# An antibody Fv against a Shewanellaceae methyltransferase domain-containing protein

Target sequence: MHHCLVCHGHARYFYQDKKRSYFNCTACGFICSDPNTHLPQSVFKQRLGNEKMKLQAKHATFISTVITEFQKQQAQCLRILNYGYPLDGDLMDKIIGFGHLFFQFNPFDEVDSKMLKQKYDVIINYRVLEHFANPKRDWLLQSRLLKQGGWVIVETQLLNDPAAFNSWHFINDATRISFYQAQTLNYLAELCELSEVFNNGTLIVLKKN

Starting design: VH: EVQLQESGPSLVKPSQTLSLTCSVTGDSVTSNLWSWIRKFPGNKLEYMGYISVVGVTRYHPSLKSRISITRDTSKNQYYLQLNSVTTEDTATYYCARFVADYWGQGTSVTVSS VL: DIVLTQSPATLSVTPGDSVSLSCRASQSELGYYHWYQQKSHESPRLLIKYESYRESGIPSRFSGSGSGTDFTLSINSVETEDFGMYFCQQSDERGSTFGGGTKLEIK

Backbone model:
């Protein structure tokens, strides 16, 4: 009997490729790979780091775009958290140049962090949802770190059609172990007391009630 | 390649306004966050404030009532204005690019009668 | 406001020694920490930013670490060019604060 890592409902066998079996939750639509096939921690960290280093410039541009939209609406100094793989110092400089505070927390490296002892106006999830081994924990943590009226901004790719899962290029990456449908995000948002403001399947904007 | 140079008076009388200029080459005053930092006798550093890429300013709380940082994009300069100075404002004043990766040479300012 | 206490105030070493310089915050405060070197008659020079990112052109013998309220600058195998003052700095939305400095001098 398999349990959904998000809602704890029934997760049924859904698909198998040469390397992994996948289970789909019948209640919230969350899809996960078999935990027995997850990469060892050190291999996971190395492969994730190698892939995310290729995305550094795009990651920083995404955050700068988000900041620019907030600055059109207010001049207040914001506390902004990058929840995921960290940007290098030169890219941090570029973001901080807008006059906001920019912080980073890497959930894939479980070192002690002062970043968990403060609250944020904006939390950024840039292409990281699929790597969470415990999505419920990561979402609830972000909700606790968020100020009232604060924002969670996500860039990801939702699975639009479960029938196309077997041809989806995302499943070829062994560091991607969690896969989300729109109903999964609805469940997580409700769990975290977040309201969806925008969602086009790749950019999702949530606000804490 | 980025160079910053402070200019202004070396002596200011108490109660007057200290006005300093930072001339920037190799970068634009609108492309980064630009700061004023001072070093007191006894080697204590104080971060005074900055002006951001978009012109937003932030100041040290103890200085907020008497400090102003502005810029002139046509001259590629930014400025410090510190009102109502006392002898306790005697220091070496630096302009710097955040995160203070480039510093000017510093200009010594004495406040005395 | 945050007070940054650097210790020791003076550290006397022989070239080739490895050393650690301490910066401690008065409270568990939440900005990033930076480290600077200032040699006689020079302006400060950024060594380490955001606690652990070495600035371009800084030798690999310099490294930064820390958590909570304790931050450390480490210098593996001190060279004669490394003698001088070292300052830590913390930045948050309330402003920025420098430590009182540590003098690294030849024994």
């Amino acid at each position: 009997m398999h349990h959904c890592l998000v809602c704890h409902g029934h997760a049924r066998y859904f698909y198998q490729d040469k390397k992994r079996s996948y289970f789909n939750c019948t209640a919230c639509g969350f899809i996960c790979s078999d935990p027995n096939t997850h990469l060892p921690q050190s291999v996971f960290k190395q492969r994730l780091g190698n892939e995310k280093m290729k995305l550094q410039a795009k990651h920083a541009t995404f955050i700068s775009t988000v900041i620019t939209e907030f600055q059109k609406q207010q001049a207040q100094c914001l506390r902004i958290l990058n929840y995921g793989y960290p940007l290098d110092g030169d890219l941090m400089d570029k973001i901080i140049g807008f006059g906001h505070l920019f912080f980073q927390f890497n959930p894939f490296d479980e070192v002690d962090s002062k970043m968990l002892k403060q609250k944020y106006d904006v939390i950024i999830n840039y292409r990281v949802l699929e790597h969470f081994a415990n999505p419920k924990r990561d979402w609830l943590l972000q909700s606790r770190l968020l100020k009232q009226g604060g924002w969670v901004i996500v860039e990801t790719q939702l699975l639009n059609d479960p029938a196309a899962f077997n041809s989806w290029h995302f499943i070829n990456d062994a560091t991607r172990i969690s896969f989300y449908q729109a109903q999964t995000l609805n469940y997580l948002a409700e769990l975290c007391e977040l309201s969806e403001v925008f969602n086009n399947g790749t950019l999702i904007v949530l606000k804490k009630n | 390649e980025v160079q910053l140079q402070e200019s202004g008076p070396s002596l200011v009388k108490p109660s007057q306004t200290l006005s300093l200029t930072c001339s920037v080459t190799g970068d634009s005053v609108t492309s980064n966050l630009w700061s004023w930092i001072r070093k007191f006798p006894g080697n204590k550093l104080e971060y005074m404030g900055y002006i951001s890429v978009v012109g937003v300013t932030r100041y040290h709380p103890s200085l907020k009532s008497r400090i102003s940082i502005t810029r002139d994009t046509s001259k590629n300069q930014y400025y410090l204005q510190l009102n109502s100075v006392t002898t306790e404002d005697t220091a070496t004043y630096y302009c710097a690019r955040f995160v203070a990766d480039y510093w000017g040479q510093g200009t010594s300012v004495t406040v005395s009668s | 406001d945050i007070v940054l206490t650097q210790s020791p105030a003076t550290l006397s070493v022989t070239p080739g020694d490895s050393v650690s310089l301490s910066c401690r915050a008065s409270q568990s405060e939440l900005g990033y920490y930076h480290w600077y070197q200032q040699k006689s008659h020079e302006s400060p020079r950024l060594l380490i930013k955001y606690e652990s990112y070495r600035e371009s052109g800084i030798p690999s013998r310099f490294s930064g670490s820390g958590s909570g309220t304790d931050f450390t600058l480490s210098i593996n195998s001190v060279e004669t060019e490394d003698f001088g003052m070292y300052f830590c700095q913390q930045s948050d939305e309330r402003g920025s604060t420098f430590g009182g400095g540590t003098k690294l001098e030849i024994k």

The site centres on a target helix running from Gly89 to Phe98, which turns at Gly99 into a strand from Leu101 to Gln104. Target Cys77 and Arg79 lie beside that strand, with Lys114, Met115 and Gln118 on the flank. The starting heavy chain meets the end of the helix, while the light chain covers its face, the strand and the flank.

Numbering is sequential along each chain. All structures and outcomes here come from computational predictions of the interface, and none is measured.

## The target strand and its neighbours

Trial 1 makes light-chain Y32N+E51L, and the model expects improved binding over the starting design. The tyrosine at 32, in CDR-L1, lies against target Met92, Phe103 and Met115 and hydrogen-bonds to the Gln104 backbone. Asparagine instead bonds to the backbone of target Phe102. Leu51 gives up the glutamate's salt bridge to target Lys114, while the light-chain Leu30 backbone gains a hydrogen bond to target Arg79. A compact amide may fit the strand edge better than a ring, though neither substitution is tested alone. This becomes the working design.

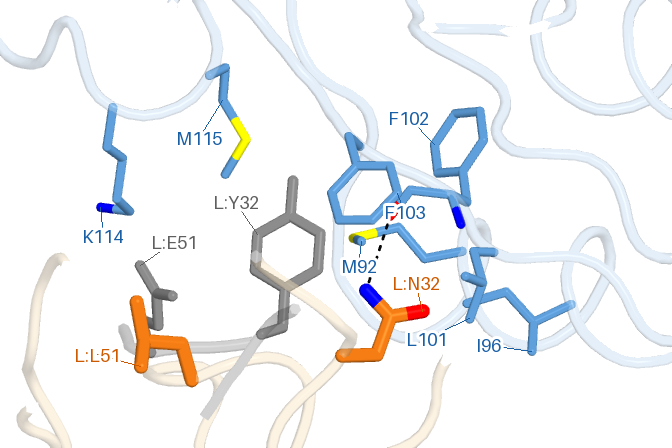
Light-chain Y32N+E51L near target Phe102, Phe103 and Lys114, with old side chains gray, new ones orange and target residues blue. These views use one predicted model apiece and draw its polar contacts as dashes; only those that persist from model to model count as bonds in the text.

Trial 2 carries heavy-chain Y50F with light-chain N32Q+D92K and is predicted to fall far short of the working design. Phenylalanine lacks the hydroxyl that heavy-chain Tyr50 can offer the target Gly99 backbone, and glutamine lengthens the amide that reaches target Phe102. Lysine puts positive charge near target Arg79. Any of these could hurt, but the model cannot place the binder reliably, so the new contacts are unknown.

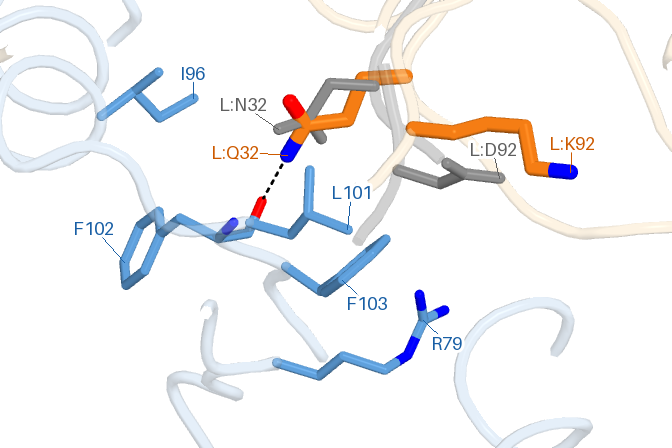
Light-chain N32Q+D92K with target Arg79, Leu101 and Phe102.

In trial 3, heavy-chain F98Y+V99P with light-chain S91M appears to raise predicted affinity. In CDR-H3, Tyr98 keeps target Ile96 but loses the phenylalanine's contacts with Asp93 and Gly97. Pro99 rests on target Asp93, where valine has no lasting contact. In CDR-L3, Met91 packs against target Leu101, which serine hardly reaches, and light-chain Leu51 now meets target Lys114. Better nonpolar filling and a stiffer loop are plausible reasons. All three substitutions join the working design.

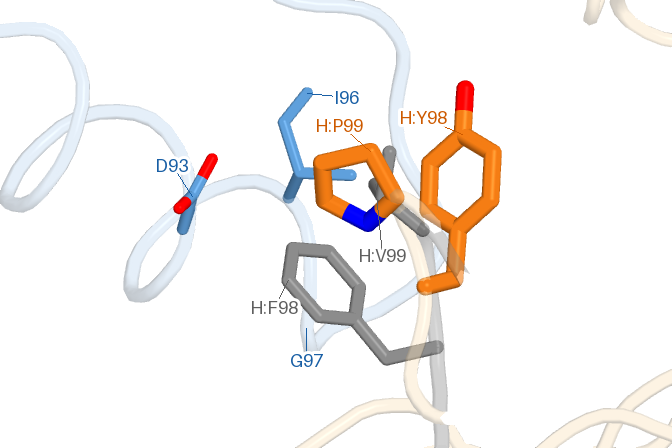
Heavy-chain F98Y+V99P beside target Asp93, Ile96 and Gly97.

Given light-chain K49Y+E93D in trial 4, the model expects greatly diminished binding. Lys49, a framework residue, forms salt bridges with target Asp90 and Asp93 that tyrosine cannot replace. Glu93 pairs with target Arg79 and lies against Cys77 and Leu101, a reach the shorter aspartate may lack. No dependable pose emerges, so disrupted charge pairing is only an inference.

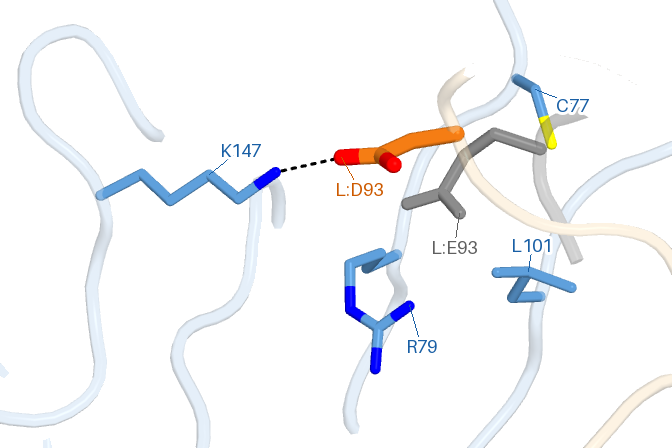
Light-chain E93D with target Cys77, Arg79 and Leu101.

Trial 5, with light-chain G31R+M91Y, underperforms the working design by a wide predicted margin. Arg31, like the glycine, only grazes target Phe103. Tyr91 keeps target Leu101 and adds a hydrogen bond to the Gly99 backbone, while light-chain Leu51 leaves target Lys114. These contacts hardly explain so large a drop. A rigid ring may fit less easily than methionine, or CDR-L1 may need glycine's flexibility.

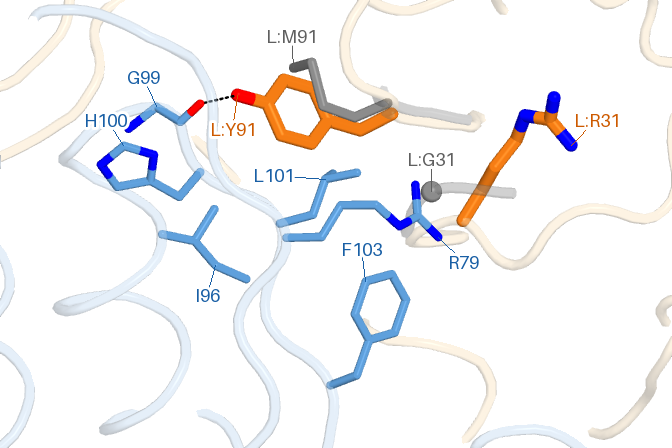
Light-chain G31R+M91Y near target Gly99, Leu101 and Phe103.

## The face of the target helix

In trial 6, predicted affinity seems lower with heavy-chain D101E and light-chain Y50R. Glu101 removes the aspartate's close approach to the like-charged target Asp93. In CDR-L2, Tyr50 covers target Met92, Asp93 and Ile96 and hydrogen-bonds to both the side chain and backbone of Asp93. Arginine gains a salt bridge there but loses Ile96, and light-chain Asn32 loses its bond to target Phe102. The charge pair apparently does not make up for the ring's fit.

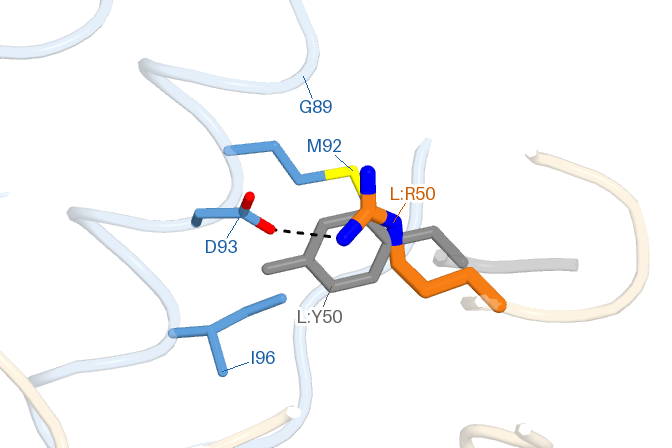
Light-chain Y50R against target Met92, Asp93 and Ile96.

Trial 7 combines heavy-chain V53I with light-chain Y50R, and the model expects much weaker binding. Ile53 keeps valine's contacts with target Gly97 and Phe98. Arg50 again pairs with target Asp93 and adds a bond to the Gly89 backbone, but Ile96 is again uncovered and the Asn32 bond to target Phe102 again disappears. The repetition casts suspicion on the arginine, although the contacts do not explain the larger drop.

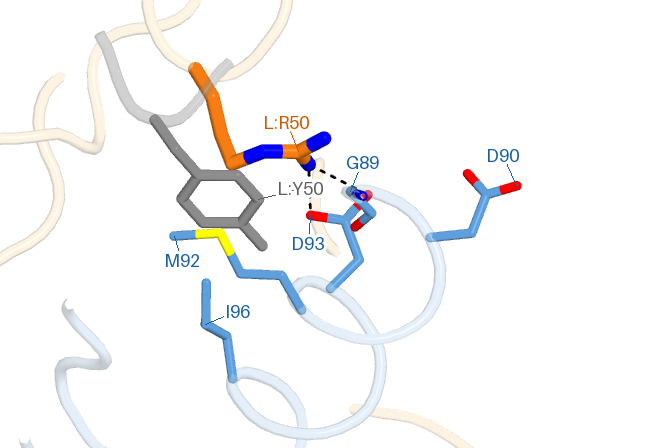
Light-chain Y50R with target Gly89, Met92, Asp93 and Ile96.

Trial 8 carries heavy-chain Y50W with light-chain N32T+Y50T and is modelled to bind far less well than the working design. The tryptophan loses tyrosine's hydrogen bond to target Gly99 and scarcely meets that residue. Thr32 trades the bond to target Phe102 for packing on Phe103, and Thr50 retains only target Met92. Losing polar anchors on the turn, strand and helix together probably accounts for the result.

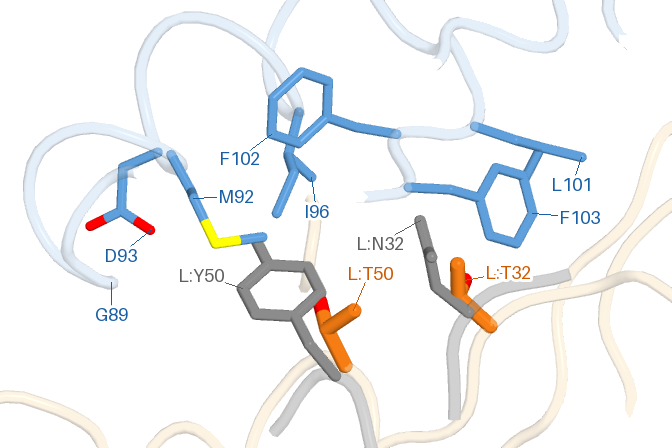
Light-chain N32T+Y50T near target Met92, Ile96, Phe102 and Phe103.

## The end of the helix and the flank

In trial 9, heavy-chain L33I+V56Y+R58I appears to lower predicted affinity. Position 33 shifts its contact from target Gly97 to Gly99. Tyr56 reaches target Gln76, where valine only brushes Gln71, and Ile58 gives up arginine's contact with target Cys77. Heavy-chain Tyr50 also loses target Gly99 and Ser52 loses target Phe98, suggesting that a peripheral gain comes at the cost of fit around the turn.

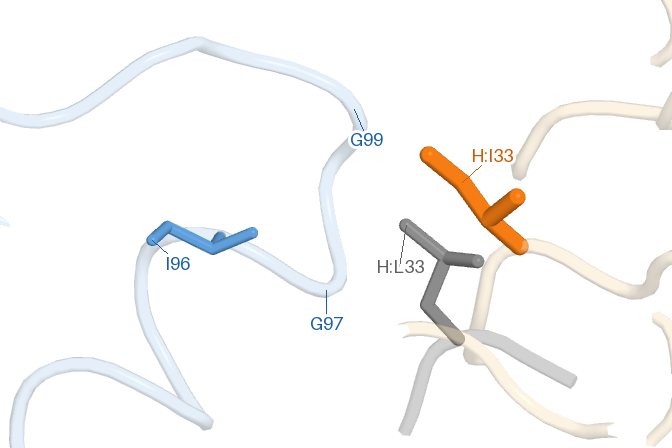
Heavy-chain L33I beside target Ile96, Gly97 and Gly99.

Given light-chain L30Y+Y50N+Y53P in trial 10, the model expects sharply diminished binding. It finds no trustworthy arrangement of the complex. In the working design, the Leu30 backbone bonds to target Arg79, Tyr50 covers the helix, and Tyr53 lies on target Gly89 and Met92 while bonding to Gln104. Removing both CDR-L2 rings probably strips away much of the helix-binding surface, and proline may also distort the loop.

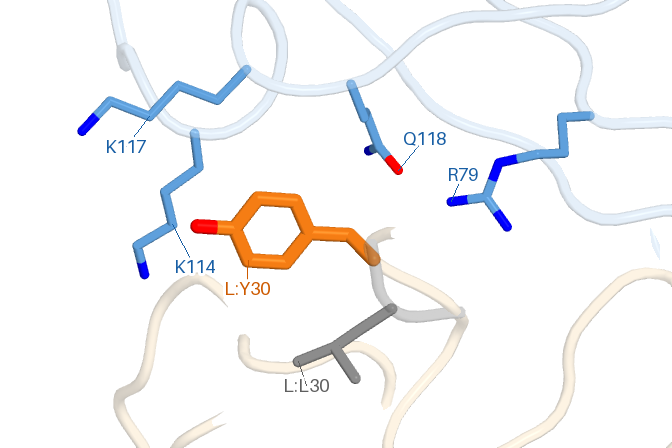
Light-chain L30Y with target Arg79, Lys114 and Gln118.

Trial 11, carrying heavy-chain N32Y+S52N, is predicted to outperform the working design. In CDR-H1, asparagine only skims target Gly97, whereas Tyr32 reaches along the helix to Asp93 and Lys94. In CDR-H2, Asn52 keeps serine's contact with target Phe98 and adds a hydrogen bond to its backbone. Heavy-chain Leu33 gains target Gly99 as heavy-chain Tyr50 loses its bond there. Helix ends expose backbone carbonyls, so an amide donor plausibly suits this spot. Both substitutions enter the working design.

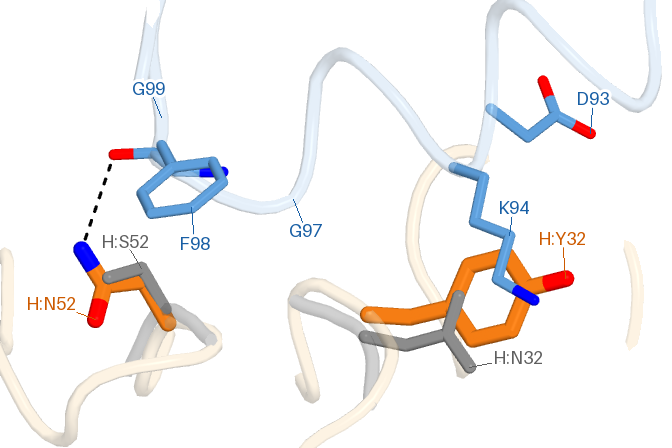
Heavy-chain N32Y+S52N against target Asp93, Lys94 and Phe98.

In trial 12, predicted affinity looks much lower with heavy-chain Y32N and light-chain L30I+N32Y. The heavy-chain reversion gives up target Asp93 and Lys94. Ile30 keeps the backbone bond to target Arg79 but loses the one to Gln118. Light-chain Tyr32 still bonds to target Phe102 and packs widely, from Ile96 to Phe103, yet light-chain Tyr50 loses its bond to the target Asp93 backbone. The ring may crowd its neighbours, so broader contact need not mean better fit.

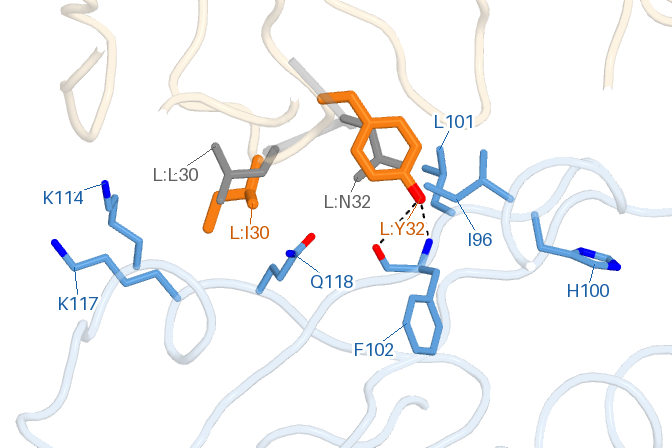
Light-chain L30I+N32Y near target Ile96, Phe102, Lys114 and Gln118.

Given heavy-chain Y98N+P99A and light-chain L30Y in trial 13, the model expects reduced binding. Asn98 still touches target Ile96, but Ala99 loses proline's contact with target Asp93, and heavy-chain Tyr32 loses that residue too. Tyr30 keeps target Arg79 and Lys114 while giving up Met115 and the backbone bond to Gln118. Smaller CDR-H3 side chains may support the helix less well, though the light-chain change could contribute.

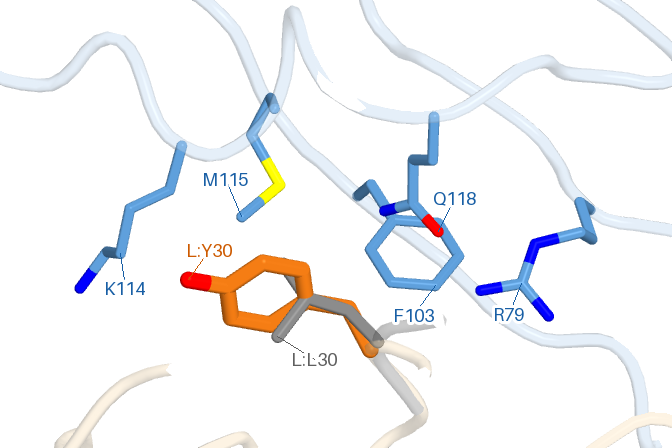
Light-chain L30Y among target Arg79, Lys114, Met115 and Gln118.

## Around target Asp93, Lys94 and Arg79

Trial 14 carries heavy-chain S31G+Y32L with light-chain E29R and trails the working design in predicted binding. Position 31 makes no steady contact either way. Leu32 barely reaches target Asp93 and Lys94, on which tyrosine rests. Arg29 replaces a salt bridge to target Arg79 with neighbouring positive charges. Lost packing and repulsion are both credible causes.

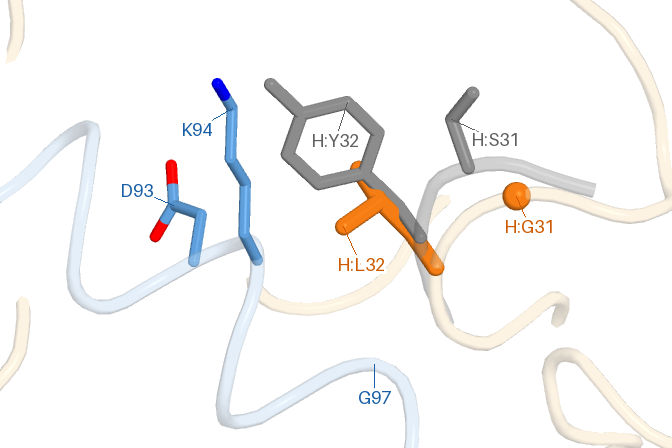
Heavy-chain S31G+Y32L near target Asp93, Lys94 and Gly97.

In trial 15, heavy-chain V53T+D101P with light-chain G31D seems to weaken predicted affinity. Thr53 preserves valine's contacts with target Gly97 and Phe98. Pro101 removes a like charge near target Asp93, which now pairs with heavy-chain Arg97, and Asp31 gains a salt bridge to target Lys114. These apparent gains do not explain the outcome. Lesser packing losses at target Arg79, Phe98 and Gly99 may matter, as may altered loop shapes.

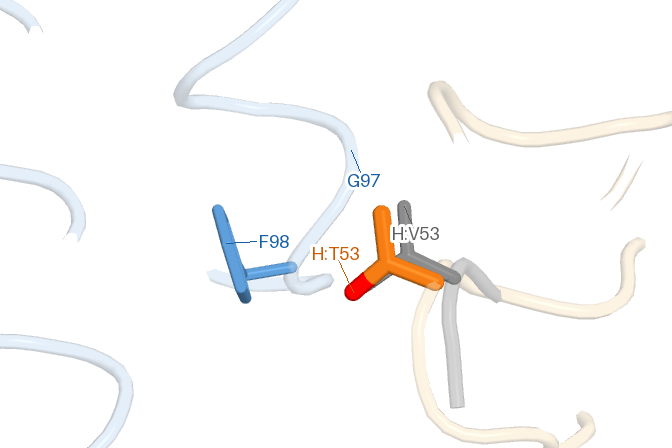
Heavy-chain V53T beside target Gly97 and Phe98.

Given heavy-chain Y32D and light-chain M91W+D92S in trial 16, the model expects far poorer binding. Asp32 abandons the ring's contacts with target Asp93 and Lys94 and brings negative charge toward an acidic helix. Trp91, like tyrosine earlier, keeps target Leu101 and bonds to the Gly99 backbone, while position 92 stays marginal. The lost heavy-chain ring and the added bulk at 91 are the likelier causes.

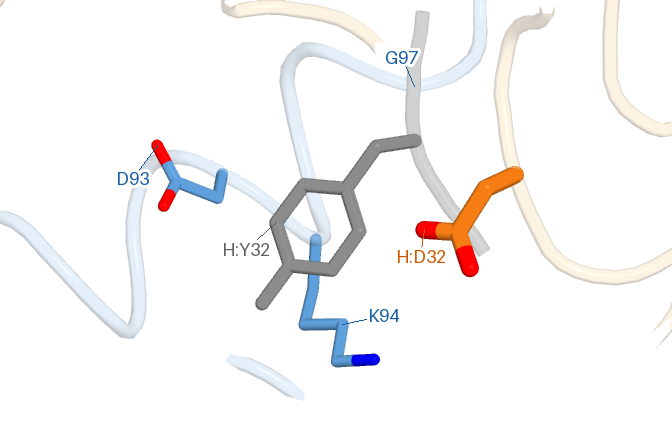
Heavy-chain Y32D with target Asp93, Lys94 and Gly97.

Trial 17, with heavy-chain L33F and light-chain E29R+D92Y, is predicted to fall well below the working design. Phe33 trades target Gly97 for Cys77 and His100 while keeping Gly99. Arg29 again faces target Arg79, and Tyr92 hardly touches the target. The binder shifts, with heavy-chain Tyr32 leaving target Asp93 and Lys94 and Asn52 losing its bond to target Phe98. Bulk at the turn, repulsion or both may displace it.

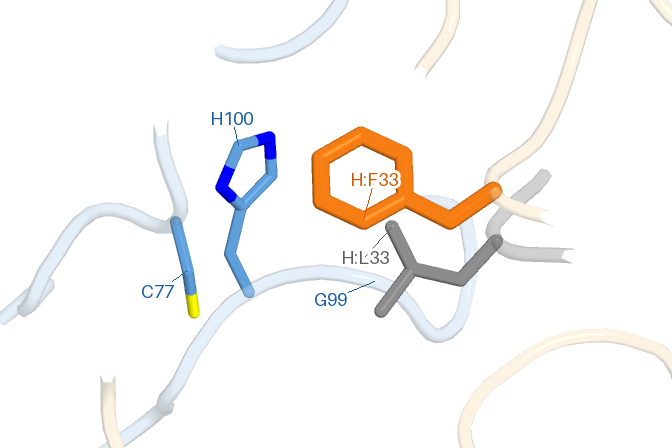
Heavy-chain L33F near target Cys77, Gly99 and His100, with the old binder overlaid on the new pose.

## What the predictions favor

The best design comes from trial 11 and carries heavy-chain N32Y+S52N+F98Y+V99P and light-chain Y32N+E51L+S91M. It is predicted to bind far better than the starting design, and its interface is modelled with confidence.

Final design: VH: EVQLQESGPSLVKPSQTLSLTCSVTGDSVTSYLWSWIRKFPGNKLEYMGYINVVGVTRYHPSLKSRISITRDTSKNQYYLQLNSVTTEDTATYYCARYPADYWGQGTSVTVSS VL: DIVLTQSPATLSVTPGDSVSLSCRASQSELGNYHWYQQKSHESPRLLIKYLSYRESGIPSRFSGSGSGTDFTLSINSVETEDFGMYFCQQMDERGSTFGGGTKLEIK

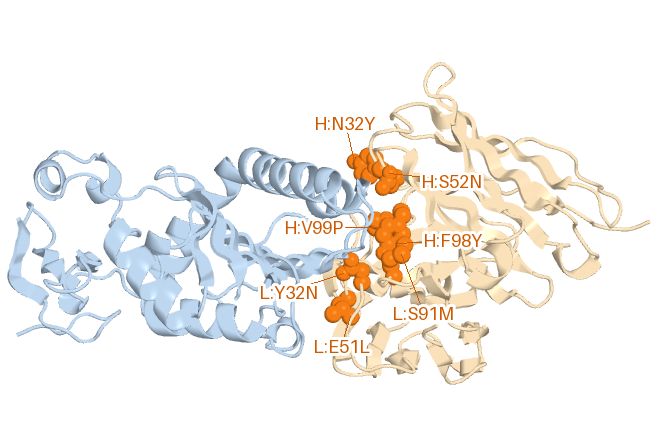
The final complex, with the target pale blue, the binder pale orange and side chains that differ from the start as orange spheres.

On the target helix, the predictions favor broad, close-fitting side chains. Light-chain Tyr50 and Tyr53 cover target Met92, light-chain Tyr50 and heavy-chain Tyr98 meet Ile96, and heavy-chain Tyr32 and Pro99 rest on Asp93. Exposed backbone suits short amides, with heavy-chain Asn52 at target Phe98 and light-chain Asn32 at target Phe102. Moderate nonpolar side chains fill in, with heavy-chain Leu33 and Val53 at target Gly97, light-chain Met91 at target Leu101 and light-chain Leu30 on the flank. The favored charge pairs are light-chain Lys49 with target Asp90 and Asp93, and light-chain Glu29 and Glu93 with target Arg79.

The predictions disfavor replacing light-chain Tyr50 or heavy-chain Tyr32, placing positive charge near target Arg79, and putting aromatic rings at light-chain 32 or 91 or heavy-chain 33. A new salt bridge does not reliably improve predicted binding. Heavy-chain Asp101 and light-chain Glu55 still sit near target Asp93, but neither trial that replaces Asp101 comes out ahead. Because every trial changes several residues, these preferences are better supported as combinations than one position at a time.